# Reading the interface of a minibinder with a DAC domain-containing protein

The target is a DAC domain-containing protein from Candidatus Bipolaricaulota.

Target sequence: MGGKKDPRLEFLRRTAPGTPLREAVDRIVQFGRGGLIVVADRSAASPIIAAGFELNAPFTPQAIVELSKMDRAVVVDEDLKTILYANAHLIPSPAIPSQETGTRHRVAEQVAREIERLVIAISEDSRQVTLFHGDWRYELQDIQTLLARVSQALQILDRYRRELRELLTELAQLEFERRVFPSHVAAVLQRVLYMMELERDVERTLVELGVHRELPERHLTALMRGVREEMELLVRDFKSDPRPAEEIVDDLLALSAEDALRPDVVLRPLGITTDQEVEEPIPSRGYRLLSKVPRLPISVIERLIEEIGTVDKVYRASRRQLDRVKGIAEARARAIEFGLGRFKNGYTGTMDGF

Starting binder sequence: SEQQRVIEEFRRMTEEAIKNAPEEFREELRNLANFQIDPLEYFKNGGKDGKPLTVEELRKLAAELYEDFKEEIEELKAR

The two are predicted to dock like this:
């Protein structure tokens, strides 16, 4: 949604398991009654109330449940500290269109459109809880359905992570052979972008899970560990555009899901073109692979790349050539040779890394 | 061979150091020790140039790797 904070996530957060609003809603459902809750300040709510009791009572889930037994609506202040009205007869403009078939839900939709505030409707018959705000309508889903959706998404992410590892292993071998083509770079970047899109989808569902999010959230964090860092390293390795890698990464993250499907669009922020009759290989600087060498500081990696240029040349460099780089002595030179050599030979890293 | 004995001594020394480390870190340290044996084997066998390190050169490399191993133990304890 347009780069502004999406208020829909905040409404989902306020009604997630473990919140005072959710406790009130769940208790109303348990009693087998319908309900209508409006979350609005007094100035927004008073024009659409024709009758009822004006209050200044502390908000508690217990109070909401008891007041909801009086029929009509309960109105709670935006800060969720004060109950403003009970037994409120809501009179939204009848000219406001509604797609709802039941009277309670029709009024809820009309009020939400008129005053642009959160309205919660609870069906007596179906026990369904529906959120309304402006033109937005959302039926709260049961927790087991949400857990199943997250579990399915995490399984897909696990497969994507394994595929990313395979692509990176192949890429590393091609880097030493100077056989990396634009298509190889695009494939790896696309897999990262697909993973990050799915991560965002999972994160939105985790909001709805409320207190039940802990275990799936840990799993998501584990599956996404290192993924963003690998993308930045790939950009550093292959960019021809002079902009800082961070700006290029920002452009990549701003791509739509549709644009991410197109290799040429994904490569463009890096300054890589694909319109030639014969693709030419792209040399790799080596930031990614050198970052995997233990105890090799980034400042030394920067100097290696400045002095020698590309990872394949760093691997072939003599001990004397490496000694000319400030910060490299015998132990580091051997660590670089061994570390790069194993990636050249297909090393895949540990299960927890790339 | 004498080079193989250097590697066996490194393994013995790291195993003893792991035994004396806090139990919560032992699996991570065991993984590190195994990771450090691979470069010793690699250079024993000649590395990229096919010129094996002498026993003295390999012993020096093993000593440096062992110091790195001890530093990692101290860094883990400080967390």
């Amino acid at each position: 949604m347009g780069g502004k904070k999406d208020p829909r996530l905040e409404f989902l957060r306020r009604t997630a398991p473990g919140t005072p609003l959710r406790e009130a809603v769940d208790r109303i459902v348990q009693f087998g009654r319908g309900g209508l809750i409006v979350v609005a300040d007094r100035s927004a709510a008073s024009p659409i109330i024709a009758a009822g009791f004006e209050l200044n009572a502390p908000f508690t889930p217990q109070a909401i449940v008891e007041l909801s037994k009086m029929d009509r609506a309960v109105v709670v202040d935006e800060d969720l500290k004060t109950i403003l009205y009970a037994n409120a007869h809501l009179i939204p403009s009848p000219a406001i269109p509604s797609q709802e078939t039941g009277t309670r839900h029709r009024v809820a939709e009309q009020v939400a459109r008129e005053i642009e505030r959160l309205v919660i409707a609870i069906s007596e018959d179906s026990r369904q809880v529906t959120l309304f705000h402006g033109d937005w309508r959302y039926e709260l889903q049961d927790i087991q359905t949400l857990l199943a959706r997250v579990s399915q998404a995490l399984q897909i992410l696990d497969r994507y992570r394994r595929e990313l590892r395979e692509l990176l292993t192949e890429l590393a071998q091609l880097e030493f052979e100077r056989r990396v083509f634009p298509s190889h770079v695009a494939a790896v970047l696309q897999r990262v972008l697909y993973m990050m899109e799915l991560e965002r989808d999972v994160e939105r569902t985790l909001v709805e899970l409320g207190v039940h999010r802990e275990l799936p959230e840990r799993h998501l964090t584990a599956l996404m560990r290192g993924v963003r860092e690998e993308m930045e390293l790939l950009v550093r390795d292959f960019k021809s555009d002079p902009r800082p890698a961070e700006e290029i990464v920002d452009d990549l993250l701003a791509l739509s899901a549709e644009d991410a499907l197109r290799p040429d669009v994904v490569l463009r922020p890096l300054g890589i073109t694909t319109d030639q009759e014969v693709e030419e290989p792209i040399p790799s600087r080596g930031y990614r692979l050198l970052s995997k060498v233990p105890r090799l500081p980034i400042s030394v990696i920067e100097r290696l790349i400045e002095e020698i240029g590309t990872v394949d040349k760093v691997y072939r460099a003599s001990r004397r050539q490496l000694d000319r780089v400030k910060g490299i002595a015998e132990a580091r030179a051997r660590a670089i040779e061994f570390g790069l050599g194993r990636f050249k030979n297909g090393y895949t890293g540990t299960m927890d890394g790339f | 061979s004498e080079q193989q004995r250097v590697i066996e001594e490194f393994r013995r020394m790291t195993e003893e150091a792991i035994k004396n480390a806090p139990e919560e870190f032992r699996e991570e340290l065991r993984n590190l020790a195994n990771f450090q044996i691979d470069p010793l084997e690699y250079f024993k066998n000649g590395g990229k140039d096919g010129k094996p390190l002498t026993v003295e050169e390999l012993r020096k490399l093993a000593a440096e790797l062992y110091e790195d191993f001890k530093e990692e133990i101290e860094e883990l304890k400080a967390r």

All structures and changes in binding described here are computed predictions, not experimental observations.

## The binder's second and third helices

With Tyr42→Val, in the binder's second helix, the complex is predicted to be looser than with the starting design, which is the first running best. Valine gives up tyrosine's ring and hydroxyl, but neither design can be placed reliably on the target, so no particular contact explains the loss.

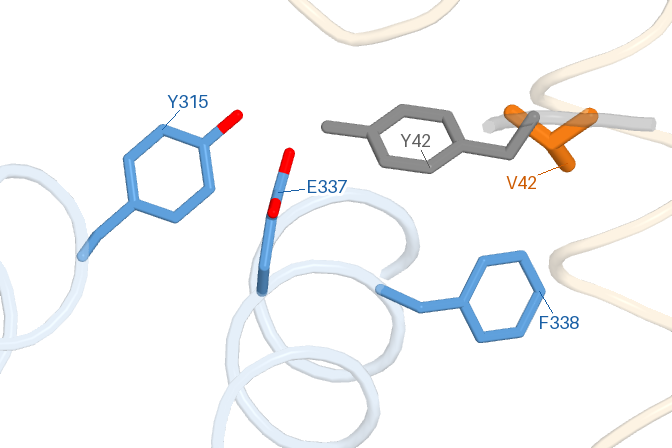
Tyr42→Val, with the old side chain in gray, the new one in orange, and target residues Tyr315, Glu337 and Phe338 in blue. Only one of the repeated predictions is pictured each time, with dashes for its possible hydrogen bonds; a bond that most other predictions lack is treated as absent in the text.

The Glu71→Met variant is expected to bind about as well as the running best. It trades a negative charge on the third helix for a flexible nonpolar side chain. The binding geometry stays uncertain, and Glu71 is retained.

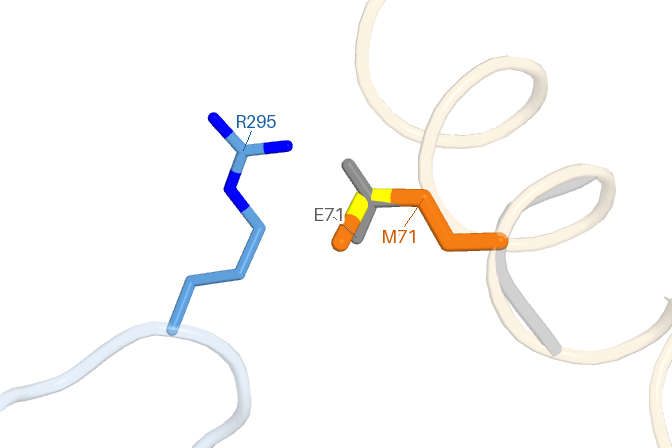
Glu71→Met near target Arg295, with the old binder laid onto the new pose.

Once Tyr42→Ser is made, the binder is predicted to grip more loosely than the running best. Serine offers a hydroxyl on a much shorter side chain, which suggests that a hydroxyl alone cannot replace tyrosine, though there are no dependable contacts to check.

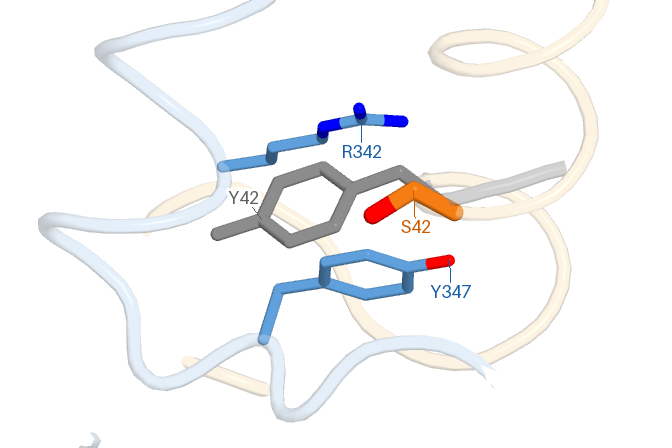
Tyr42→Ser with target Arg342 and Tyr347, the old binder superimposed on the new pose.

For Phe43→Ala, one position further along the second helix, the prediction is reduced binding. A large hydrophobic side chain shrinks to a methyl group. With the binder's placement unresolved, it is unclear what packing is lost.

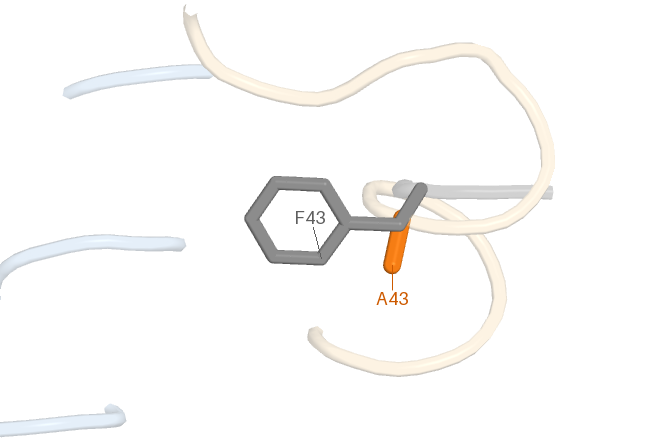
Phe43→Ala, with the old binder overlaid on the new pose and no target residue near enough to draw.

## The binder's loop and the helix before it

According to the prediction, Lys48→Ile makes the binder worse at holding the target. In the loop between the second and third helices, a long, positively charged side chain becomes branched and nonpolar. The modelled complex is too uncertain to show which difference matters.

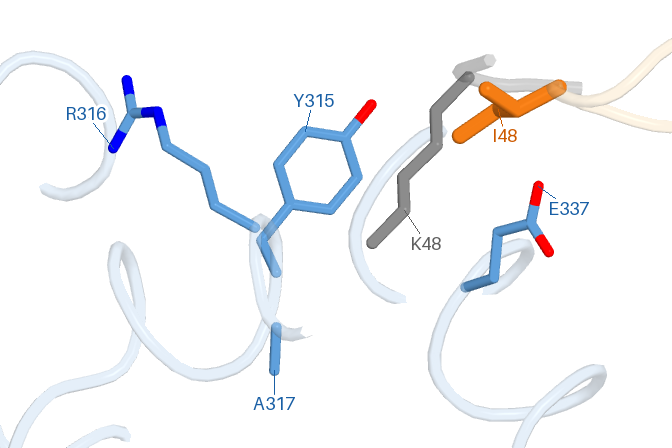
Lys48→Ile beside target Tyr315, Arg316, Ala317 and Glu337.

The computed effect of Lys48→Val on binding is unfavorable, again without a trustworthy geometry. Valine and isoleucine both branch next to the backbone and lack lysine's reach and charge, and any of these traits might suit the loop poorly.

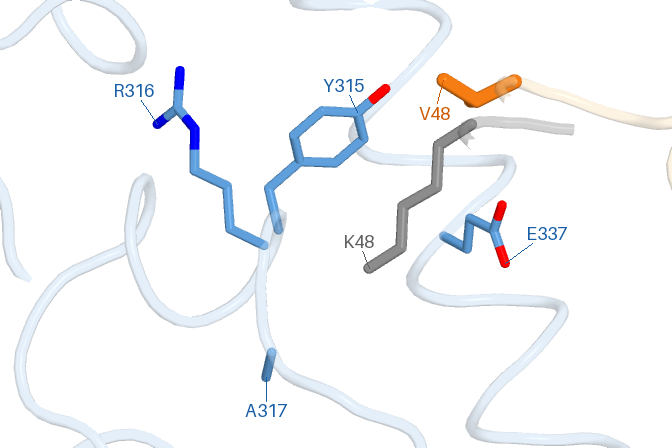
Lys48→Val beside target Tyr315, Arg316, Ala317 and Glu337.

The binder bearing Tyr42→Phe is predicted to form a looser complex than the running best. Only the hydroxyl is removed. Alongside the valine and serine variants, this suggests that ring and hydroxyl are needed together, although the contacts remain unresolved.

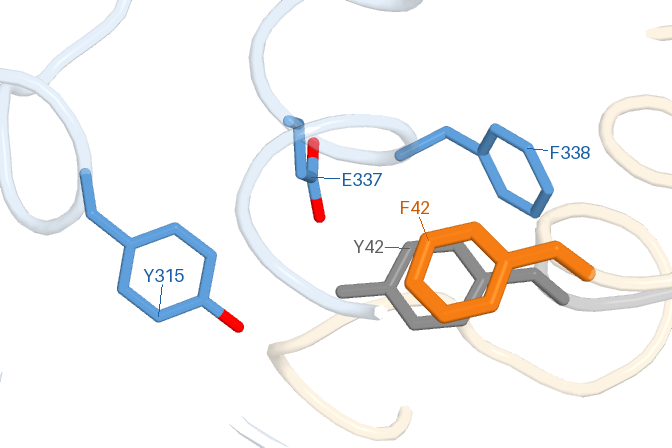
Tyr42→Phe with target Tyr315, Glu337 and Phe338.

The Phe43→Asn variant is expected to be less able to bind the target. Its position on the target is uncertain, but asparagine, like alanine, is smaller than phenylalanine and has no ring. The starting design remains the running best.

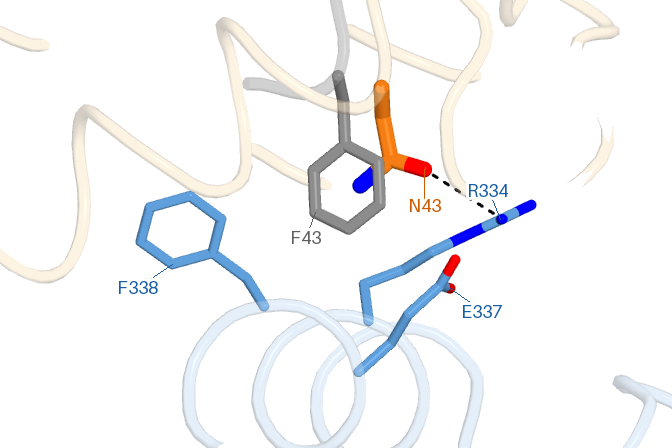
Phe43→Asn with target Arg334, Glu337 and Phe338.

Once Lys48→Arg is made, the binder is predicted to grip far more tightly, and this variant becomes the running best. It now has a well-defined placement. Binder Arg48 hydrogen-bonds to the backbone of target Tyr315 and rests against target Tyr315 and Glu337, while its own backbone hydrogen-bonds to that glutamate. Arginine keeps lysine's charge but ends in a broad, flat guanidinium group, which may anchor the loop by combining packing with hydrogen bonding.

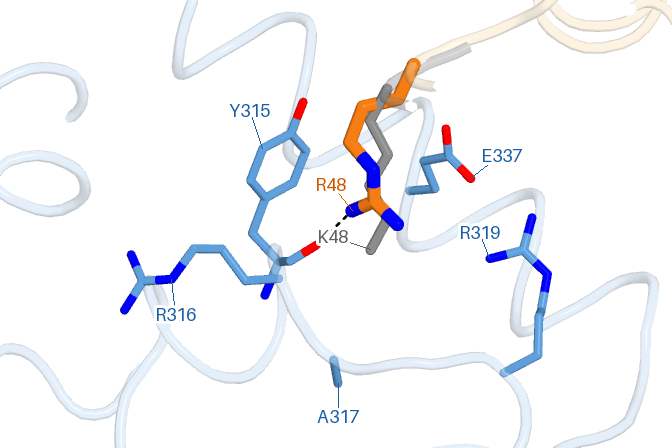
Lys48→Arg among target Tyr315, Arg316, Ala317, Arg319 and Glu337.

For Asp38→Glu, in the second helix, the prediction is reduced binding, so Asp38 stays. Both side chains lie against target Phe338, and the longer glutamate adds a salt bridge to target Arg342. However, binder Leu32 and Glu72 lose their packing against target Arg295, and binder Phe35 loses its packing against target Phe338. The new charge pair apparently cannot pay for the poorer fit elsewhere.

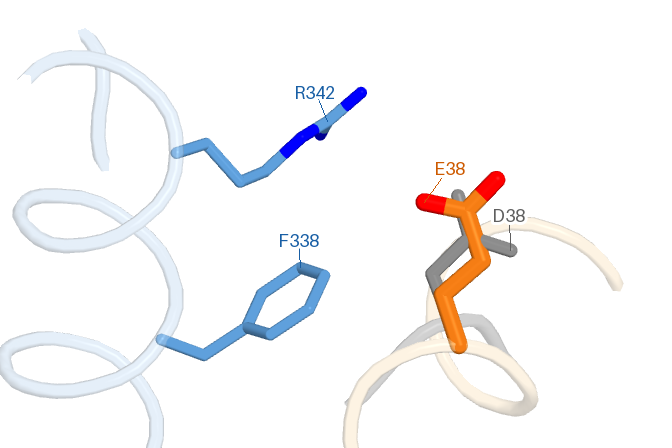
Asp38→Glu with target Phe338 and Arg342.

## The third helix opposite target Arg295 and Ala331

According to the prediction, Asp68→Gln leaves the binder worse at holding the target. Binder Asp68 both touches target Arg295 and forms a salt bridge with it, whereas neutral glutamine only touches it. Binder Leu32, Phe35 and Leu61 also lose their packing against target Arg295, Phe338 and Ala331, respectively. The missing charge probably matters, though these wider losses may contribute.

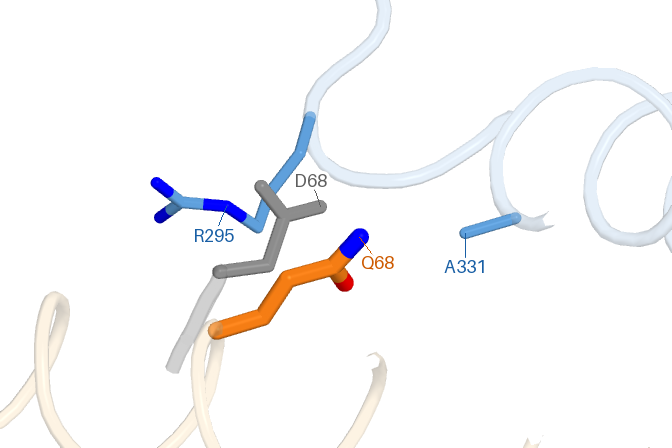
Asp68→Gln with target Arg295 and Ala331.

The computed effect of Glu64→Arg is unfavorable. Binder Glu64 sits against target Ala331 and hydrogen-bonds to its backbone, while arginine only grazes it. A carboxylate accepts hydrogen bonds and a guanidinium donates them, so arginine is plausibly a poor substitute here. Binder Leu32, Phe35 and Leu61 lose the same packing as in the previous variant. Binder Phe43 gains contact with target Phe338, and binder Arg48 gains a hydrogen bond to the backbone of target Ala317, but these seem not to compensate.

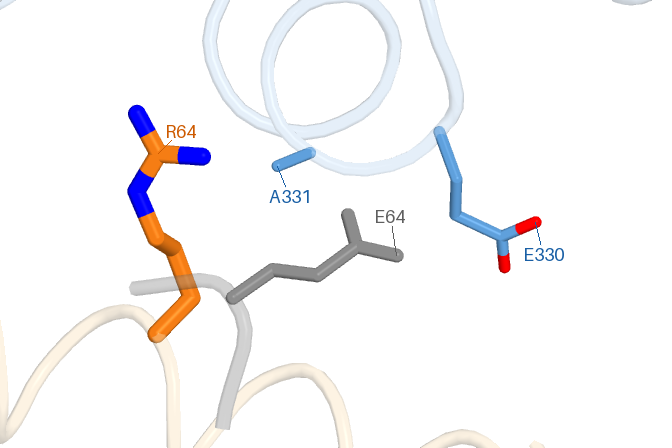
Glu64→Arg with target Glu330 and Ala331.

With Glu72→Phe, the complex is predicted to be tighter than with the running best, and the mutation is carried forward. Binder Glu72 packs against target Arg295 and forms a salt bridge with it. Phenylalanine keeps only the packing, and the salt bridge from binder Glu71 to the same arginine disappears too. The contacts alone do not explain the gain. An aromatic face may suit arginine well, and with binder Asp68 already supplying a countercharge, further acids may add little.

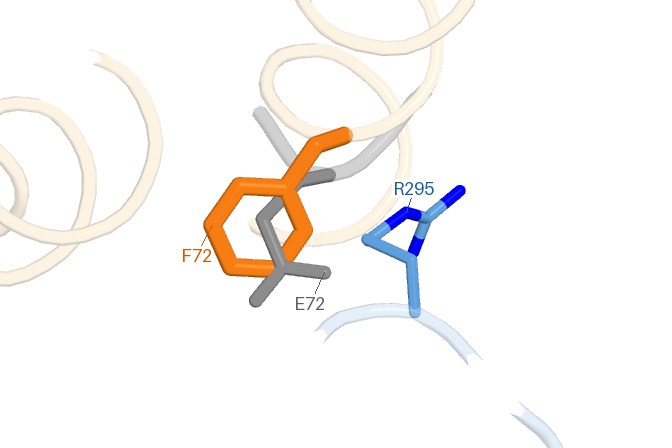
Glu72→Phe beside target Arg295.

## The patch around target Glu337 and Phe338

The Arg48→Lys variant, which restores the original loop residue, is expected to bind less well than the running best. Lysine preserves the hydrogen bonds with target Tyr315 and Glu337 and still lies against the glutamate, but no longer packs against the tyrosine. Since the charge is also unchanged, that packing is a likely source of arginine's advantage. Binder Arg48 stays.

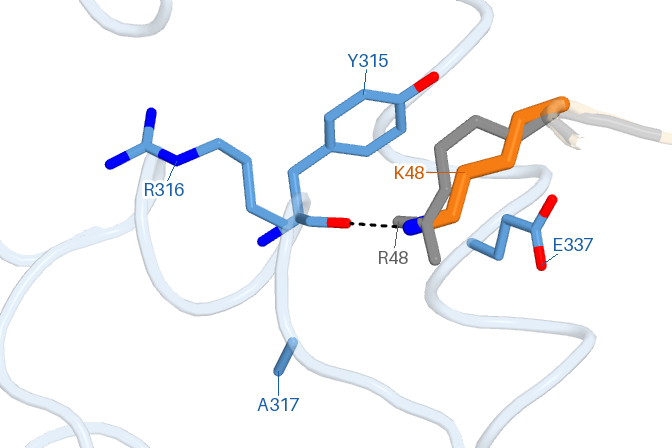
Arg48→Lys beside target Tyr315, Arg316, Ala317 and Glu337.

Once Pro39→Leu is made in the second helix, the binder is predicted to grip more tightly, giving a new running best. Proline touches only target Phe338, whereas leucine also reaches target Arg334 and Ala335. Leucine probably fills this surface better, and replacing proline may also make the helix more regular. Binder Tyr42 gains a hydrogen bond to target Glu337, so some of the benefit may come through a neighbor.

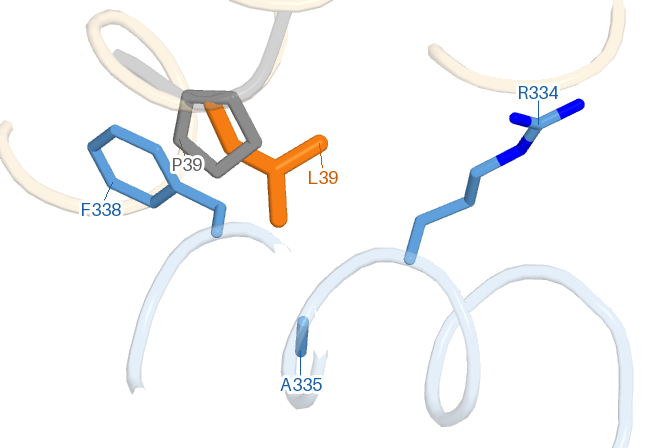
Pro39→Leu with target Arg334, Ala335 and Phe338.

For Phe43→His, the prediction is essentially unchanged binding, and the running best keeps Phe43. Phenylalanine lies against target Arg334 and Glu337. Histidine gives up the glutamate contact, but stays against the arginine and hydrogen-bonds to both its side chain and its backbone. The exchange appears even. Since alanine and asparagine fare worse, albeit in the starting design, a flat ring may be what this position needs.

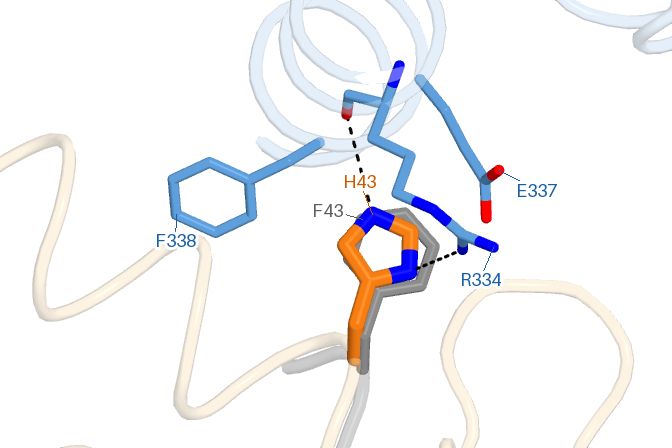
Phe43→His with target Arg334, Glu337 and Phe338.

## The interface as a whole

The best design overall carries Pro39→Leu, Lys48→Arg and Glu72→Phe. It is predicted to bind far better than the starting design, with a confidently modelled interface.

Final binder sequence: SEQQRVIEEFRRMTEEAIKNAPEEFREELRNLANFQIDLLEYFKNGGRDGKPLTVEELRKLAAELYEDFKEFIEELKAR

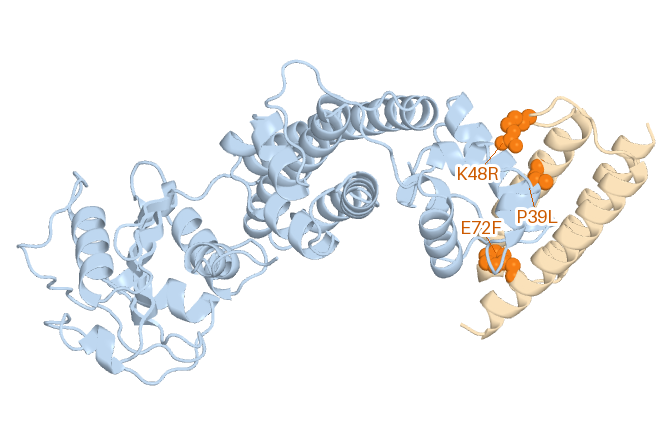
The final complex, with the target in pale blue, the binder in pale orange and the side chains that differ from the start as orange spheres.

The predictions favor a second helix that covers the surface around target Phe338 with large side chains: binder Phe35, Leu39, Tyr42 and Phe43, flanked by the short Asp38. Leucine is preferred to proline at 39, position 42 appears to need both ring and hydroxyl, and position 43 accepts phenylalanine or histidine. In the binder's loop, they favor arginine at 48, which both packs and hydrogen-bonds with target Tyr315 and Glu337.

Around target Arg295, the favored arrangement mixes charge from binder Asp68 and Glu75 with packing from binder Leu32 and Phe72. Binder Leu61 rests against target Ala331 and Arg334, and binder Glu64 hydrogen-bonds to that alanine's backbone despite the like charge of target Glu330 nearby. The roles of binder Leu32, Phe35, Leu61 and Glu75 rest on modelled contacts alone, since no variant changes them.

The predictions argue against small side chains at binder positions 42 and 43, branched nonpolar ones at 48, glutamate at 38, arginine at 64 and glutamine at 68. They also caution against gaining a salt bridge at the expense of the surrounding packing.